Mutations in a minibinder against phosphoribosylpyrophosphate synthetase

Target, phosphoribosylpyrophosphate synthetase from Bacteroidota: MILSNSRTLLEDIDAAKQNAYDEEFIFTKNKIVGRNNKKSYGIKDCTLIEYCIHEGMSDPSDQSILFLILCSDGTKGCLSSSYGTYADSDLIEFTLAIK

Starting binder: SADARFKEALMLTLSNMIYQYLKAGDHEAAQISVTLKKAVEKGTPVAELKRQMAKVADKLIKSLENAIALFKKNGINTKRAKKALRDFQETLAQ

Co-folded model of the target and the binder:
């Protein structure tokens, strides 16, 4: 496993980059977009490799999820469901639909 | 209003449940929770939300209990999962 819940989010992002997961994905309109390559990927284009939840001190609003995703064109990157009790339902559903 | 407070409490509870199920690797329970959360987000009336919750309540409760047991076995803090279980049961009782 690349990720660990005993490390910080930043440390896990660095570990992911060391393992070639260096694209930064953004979720929008039920797709992910690579911040660097500007390419768009749908559910059929993605494999969920690993994810980890990072928790703050006490409050549900301080949880986040980091997902490692491999795209069909070989692109590897991170997707974050950053900060908040109200994680984007469409983002989570997207990650549950990719295999 | 009572309906608004019910929906607000349910949204917080389902969000926490999704995190706990994902943390436990229980994708089935996570998806069920997402489906309910989307129903709240889309404005489903409270009476219908309660019916949908009743259909899945035993599954979601068992899944939380399984997550708590897994976390205990692996030395993972159970506070958030136990809160999720209490909050869900309180919402069901309304």
């Amino acid at each position: 496993m690349i990720l660990s819940n005993s490390r910080t989010l930043l440390e896990d992002i660095d570990a992911a980059k060391q393992n070639a997961y260096d694209e930064e994905f953004i979720f929008t309109k039920n797709k992910i977009v690579g911040r660097n390559n500007k390419k768009s990927y749908g559910i059929k284009d993605c494999t969920l490799i690993e994810y980890c939840i990072h928790e703050g001190m006490s409050d549900p609003s301080d949880q986040s999820i980091l997902f490692l995703i491999l795209c069909s064109d070989g692109t590897k990157g991170c997707l974050s469901s950053s900060y908040g009790t109200y994680a984007d339902s469409d983002l989570i559903e997207f990650t549950l639909a990719i295999k | 209003s009572a309906d608004a407070r019910f929906k607000e409490a349910l949204m917080l509870t389902l969000s926490n449940m999704i995190y706990q199920y994902l943390k436990a690797g229980d994708h089935e329970a996570a998806q069920i929770s997402v489906t309910l959360k989307k129903a709240v987000e889309k404005g489903t009336p409270v009476a219908e939300l309660k019916r949908q919750m009743a259909k899945v309540a035993d599954k979601l409760i068992k899944s939380l209990e399984n997550a708590i047991a897994l976390f205990k076995k692996n030395g993972i803090n159970t506070k958030r999962a136990k809160k999720a279980l209490r909050d869900f049961q309180e919402t069901l009782a309304q």

All structures and binding effects described here were computed, and none were measured.

1. The first mutation was A to W at position 30, in binder helix 2, where alanine rested against target L96. It was expected to weaken binding greatly. No reliable binding arrangement emerged, probably because tryptophan needed more room than this site offered.

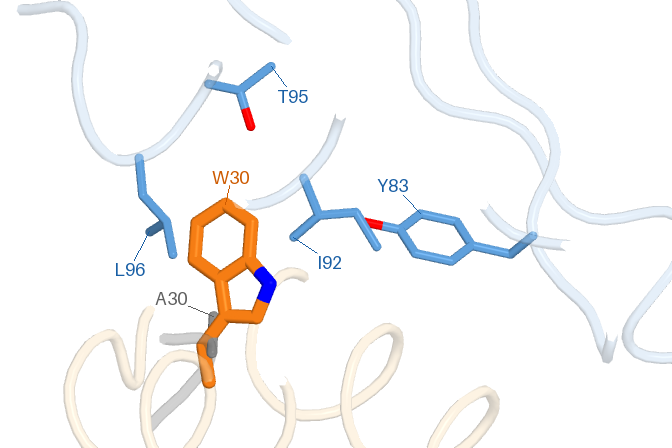
A to W at position 30 near target I92, T95 and L96, with the old side chain gray, the new one orange and target residues blue. Here and below, any dashes link polar atoms that lie close in one sampled model; the description keeps to bonds found in a majority of the models.

2. Binder V34, in helix 2, lay against target I92 and E93. For V to H at position 34, the predicted outcome was a large loss of affinity. Histidine kept both partners and added target S89, but binder H27, A30 and Q31 lost contacts. Its larger, polar ring may have displaced them.

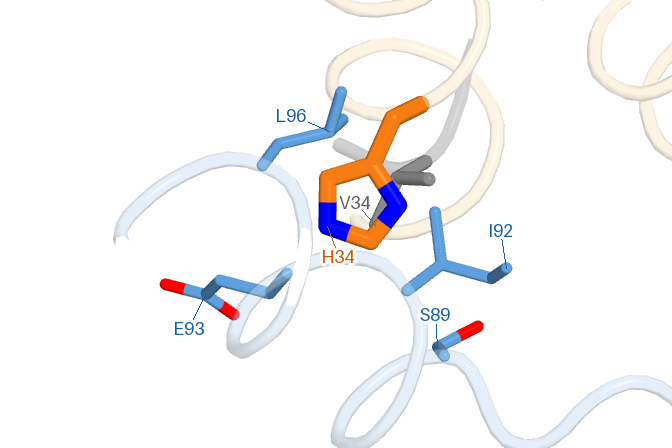
V to H at position 34, with target S89, I92 and E93.

3. Binder Q20, in helix 1, hydrogen-bonded to target Q63. After Q to Y at position 20, predicted affinity was lower. Tyrosine found no lasting partner, and binder R80 lost contacts with target E55 and G56. A rigid ring apparently suited this polar patch poorly.

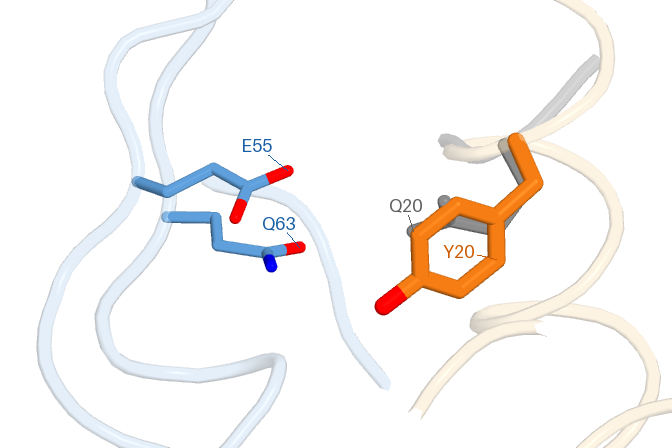
Q to Y at position 20, with target E55 and Q63.

4. Q to R at position 20 replaced the same glutamine, the partner of target Q63. Binding was expected to strengthen, and this became the best design so far. Arginine preserved the hydrogen bond and added a salt bridge to target E55, so its reach and positive charge likely explained the gain.

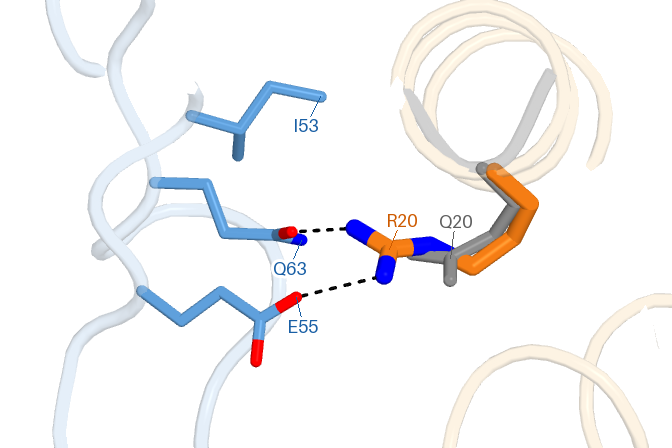
Q to R at position 20, with target I53, E55 and Q63.

5. Binder K37, in helix 2, touched target Y86 and A87 and hydrogen-bonded to S89 and the A87 backbone. For K to Y at position 37, the prediction was essentially unchanged affinity, and lysine stayed. Tyrosine lay against target Y86 and S89 and retained the backbone bond, perhaps enough to substitute.

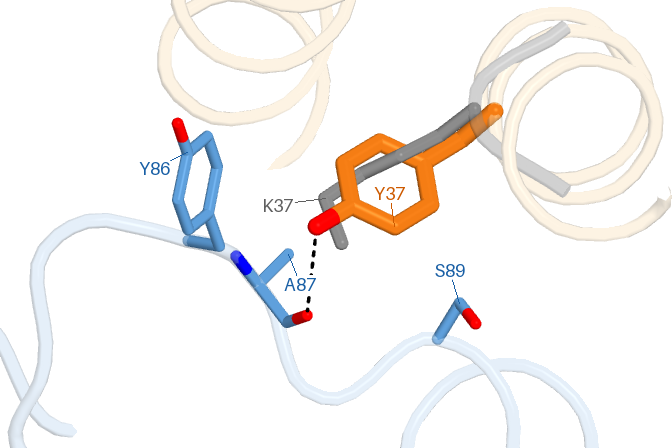
K to Y at position 37, with target Y86, A87 and S89.

6. This design combined R to Q at position 20 with Q to K at position 31, in helix 2. Arginine had engaged target E55 and Q63, while glutamine had hydrogen-bonded to target E93. Afterward, modelled affinity was about the same, and neither mutation was kept. Binder Q20 only grazed arginine's partners, while K31 met target L96. Since arginine had outperformed glutamine at position 20, K31 probably offset its loss.

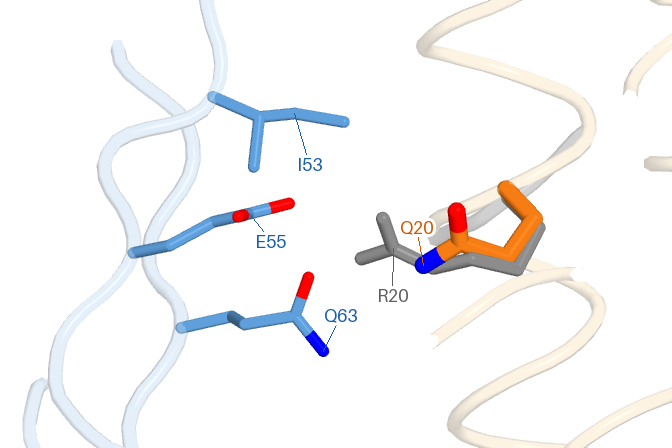
R to Q at position 20, with target I53, E55 and Q63.

7. Y to Q at position 19 accompanied R to A at position 20. In helix 1, tyrosine had contacted target Q63, I65 and A87, and arginine E55 and Q63. The pair was expected to weaken binding. Glutamine touched target I53 and hydrogen-bonded to Q63, but alanine made no stable contact. Losing the ring, the salt bridge or both could have been responsible.

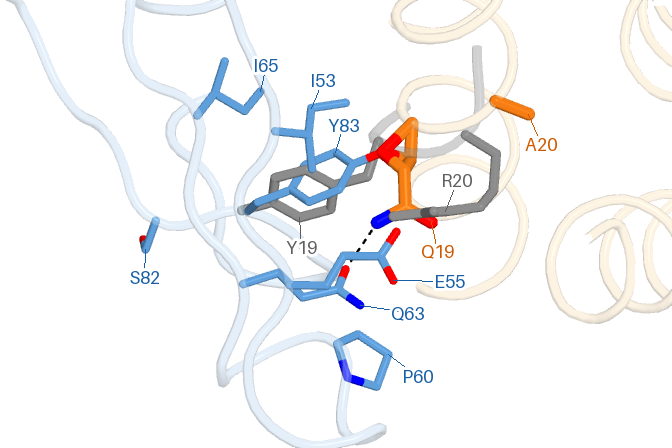
Y to Q at position 19 and R to A at position 20, with target I53, E55, Q63 and I65.

8. R to W at position 20 replaced the arginine bonded to target E55 and Q63. The predicted outcome was a steep fall in affinity. Tryptophan held no steady contact, and binder M11 and S15 left target Y86. Like tyrosine, it seemed a poor replacement for a flexible polar side chain.

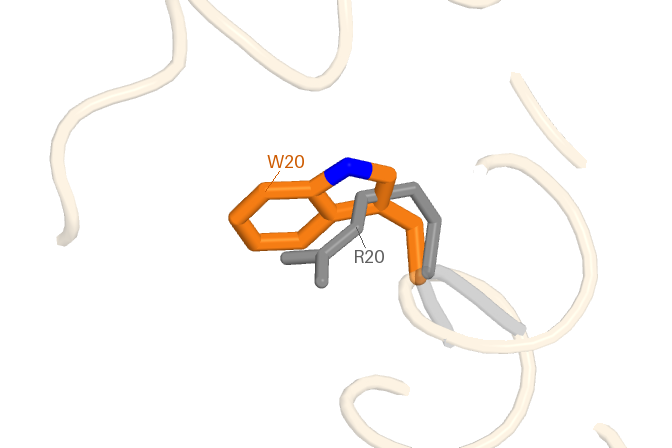
R to W at position 20, with the old binder laid onto the new pose.

9. L to M at position 12 came with L to N at position 22, both in helix 1. Binder L12 had touched target T85, while L22 had nestled against target Y51 and I92, its backbone hydrogen-bonded to Y51. After both mutations, computed affinity was far lower. The binder shifted, and methionine only brushed T85. Asparagine kept the backbone bond but traded leucine's packing for contact and a hydrogen bond with target Y83. Lost hydrophobic contact was a plausible cause, though neither mutation was tested alone.

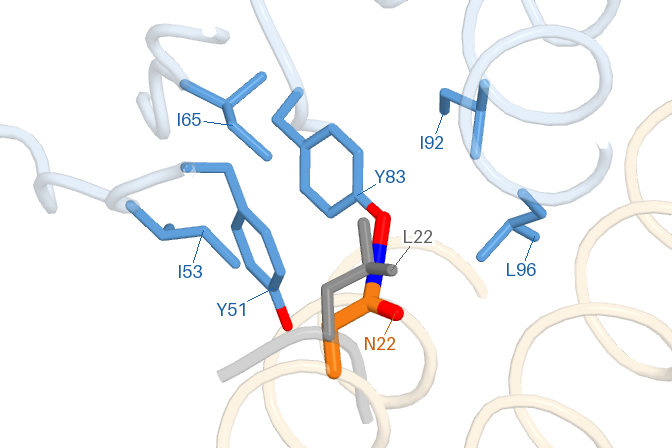
L to N at position 22, with target Y51, Y83 and I92.

10. L to K at position 22 changed only the leucine beside target Y51 and I92. The expectation was much weaker binding. The binder could not be placed with confidence, suggesting that this hydrophobic site resisted a charge.

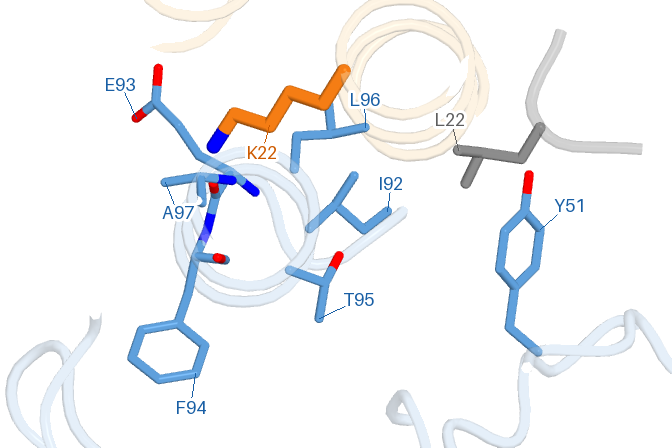
L to K at position 22, laid onto the earlier design's pose, with target Y51, I92 and L96.

11. K to W at position 37 replaced the lysine contacting target Y86, A87 and S89. The predicted outcome was a large loss of affinity. Tryptophan leaned on target A87 and I92 without lysine's hydrogen bonds, and the binder moved. Its bulk may have disrupted an arrangement that tyrosine, bonded to the A87 backbone, had preserved.

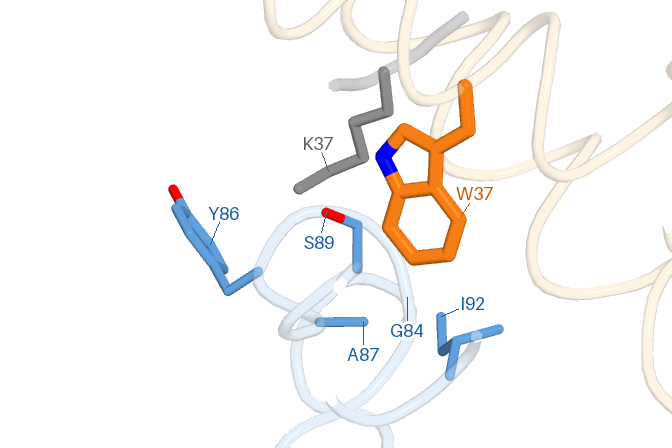
K to W at position 37, with target Y86, A87, S89 and I92.

12. K to A at position 23, in helix 1, was paired with E to D at position 41, in helix 2. Lysine had touched target I53 and formed a salt bridge with E55, while glutamate had hydrogen-bonded to target S89. Afterward, predicted affinity was lower. The replacements scarcely reached I53 and S89, respectively, so either shortening could have mattered.

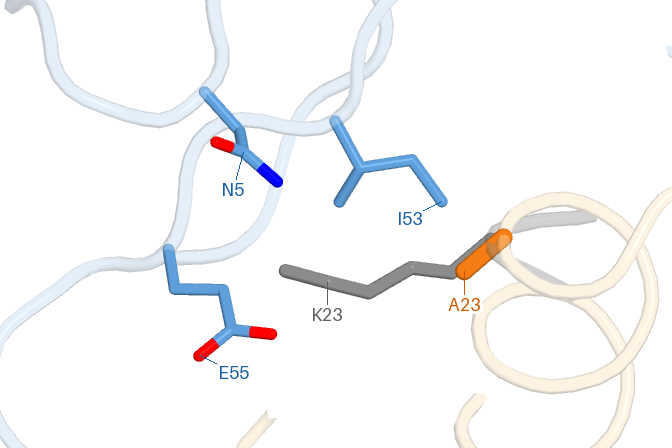
K to A at position 23, with target N5, I53 and E55.

13. L to F at position 22 joined V to F at position 34. Leucine had contacted target Y51 and I92, and valine S89, I92 and E93. The combination was expected to weaken binding sharply. Both rings reached additional target residues, including L96, but binder S15 and Y19 lost contacts at target Y86 and A87. The added bulk may have unseated helix 1.

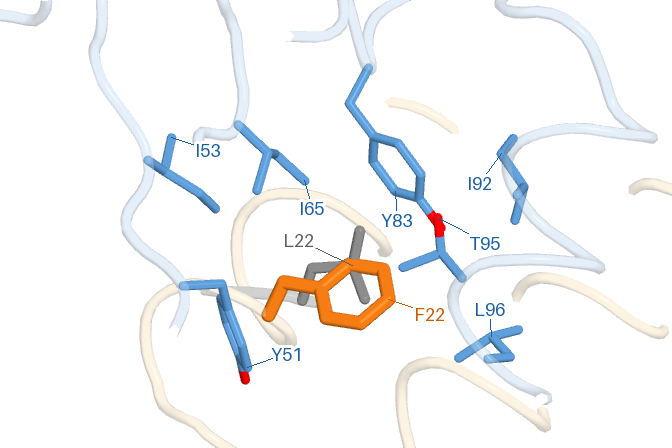
L to F at position 22, with target Y51, I65, Y83, T95 and L96.

14. Binder A67, in helix 3, had no regular target partner. For A to V at position 67, the predicted outcome was no appreciable change in affinity, and alanine stayed. Valine also remained clear of the target, which likely explained the result.

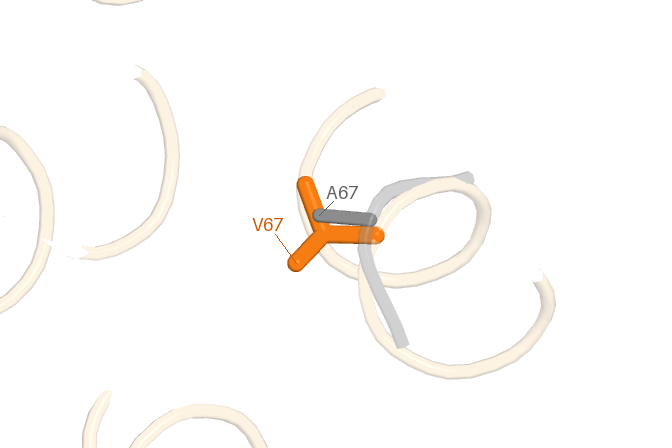
A to V at position 67, with no target residue near enough to show.

15. V to Y at position 34 came with K to L at position 37. Valine had touched target S89, I92 and E93, and lysine Y86, A87 and S89. After these mutations, modelled affinity was much lower. Tyrosine added contact with target L96 and a hydrogen bond to E93, but leucine merely skimmed A87, and binder K23 lost its salt bridge. Crowding, the loss of lysine's hydrogen bonds or both may have contributed.

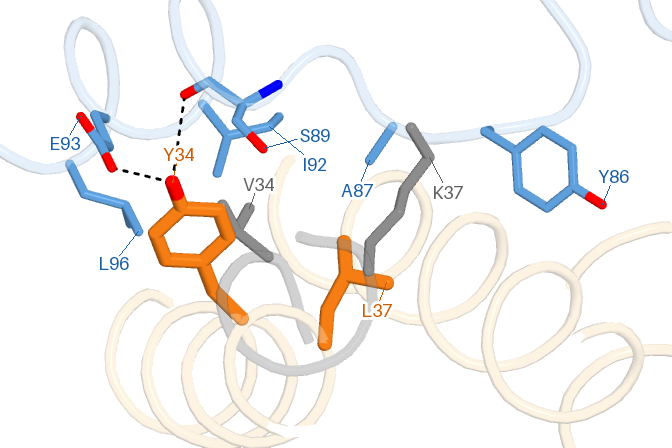
V to Y at position 34 and K to L at position 37, with target A87, S89, E93 and L96.

16. H to L at position 27 was combined with Q to K at position 31, both in helix 2. Histidine had hydrogen-bonded to target Y51 and touched L96, while glutamine had bonded to target E93. Binding was expected to strengthen, making this the best design so far. Leucine settled against Y51, and lysine lay along L96 and hydrogen-bonded to its backbone. Helix 1 also exchanged contacts at target Y86 and A87 for ones at Y83 and S64. Design 6 suggested that lysine helped, but leucine's share remained uncertain.

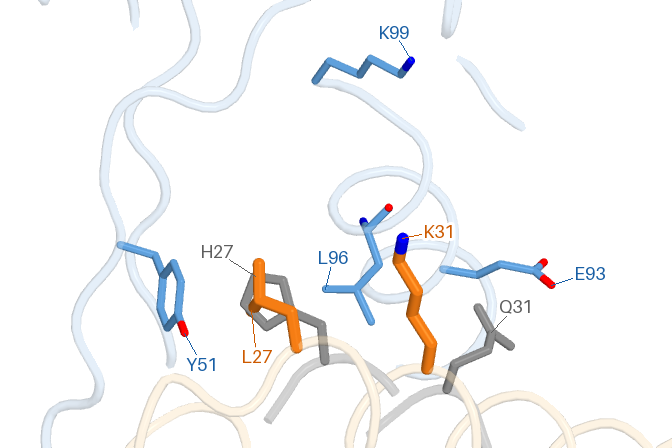
H to L at position 27 and Q to K at position 31, with target Y51, E93 and L96.

Design 16 was the best overall, carrying R20, L27 and K31. Its interface was modelled with confidence, and it was predicted to bind far better than the starting binder.

Final binder: SADARFKEALMLTLSNMIYRYLKAGDLEAAKISVTLKKAVEKGTPVAELKRQMAKVADKLIKSLENAIALFKKNGINTKRAKKALRDFQETLAQ

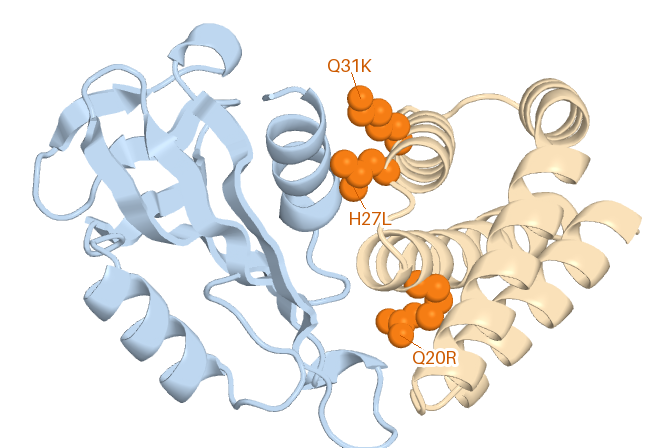
The final complex, with the target pale blue, the binder pale orange and side chains that differ from the start as orange spheres.

The predictions favored an interface carried mainly by binder helices 1 and 2, with hydrophobic side chains of modest size: L22 and L27 against target Y51, and V34 against the target helix bearing E93. Binder Y19 supplied a ring that contacted target I53, I65 and Y83. Long, positive side chains suited the acidic patches, with binder R20, K23 and R80 pairing with target E55, and binder K38 with target D90 and E93. Binder K31 and E41 added hydrogen bonds to the target's L96 backbone and S89, respectively.

The predictions argued against rings at binder positions 20, 30 and 34, lysine at 22 and tryptophan at 37. Paired mutations also cautioned, less conclusively, against asparagine or phenylalanine at 22 and shorter side chains at 19, 23 and 41. Overall, they favored matching charge and size over adding bulk, even when that bulk touched more of the target.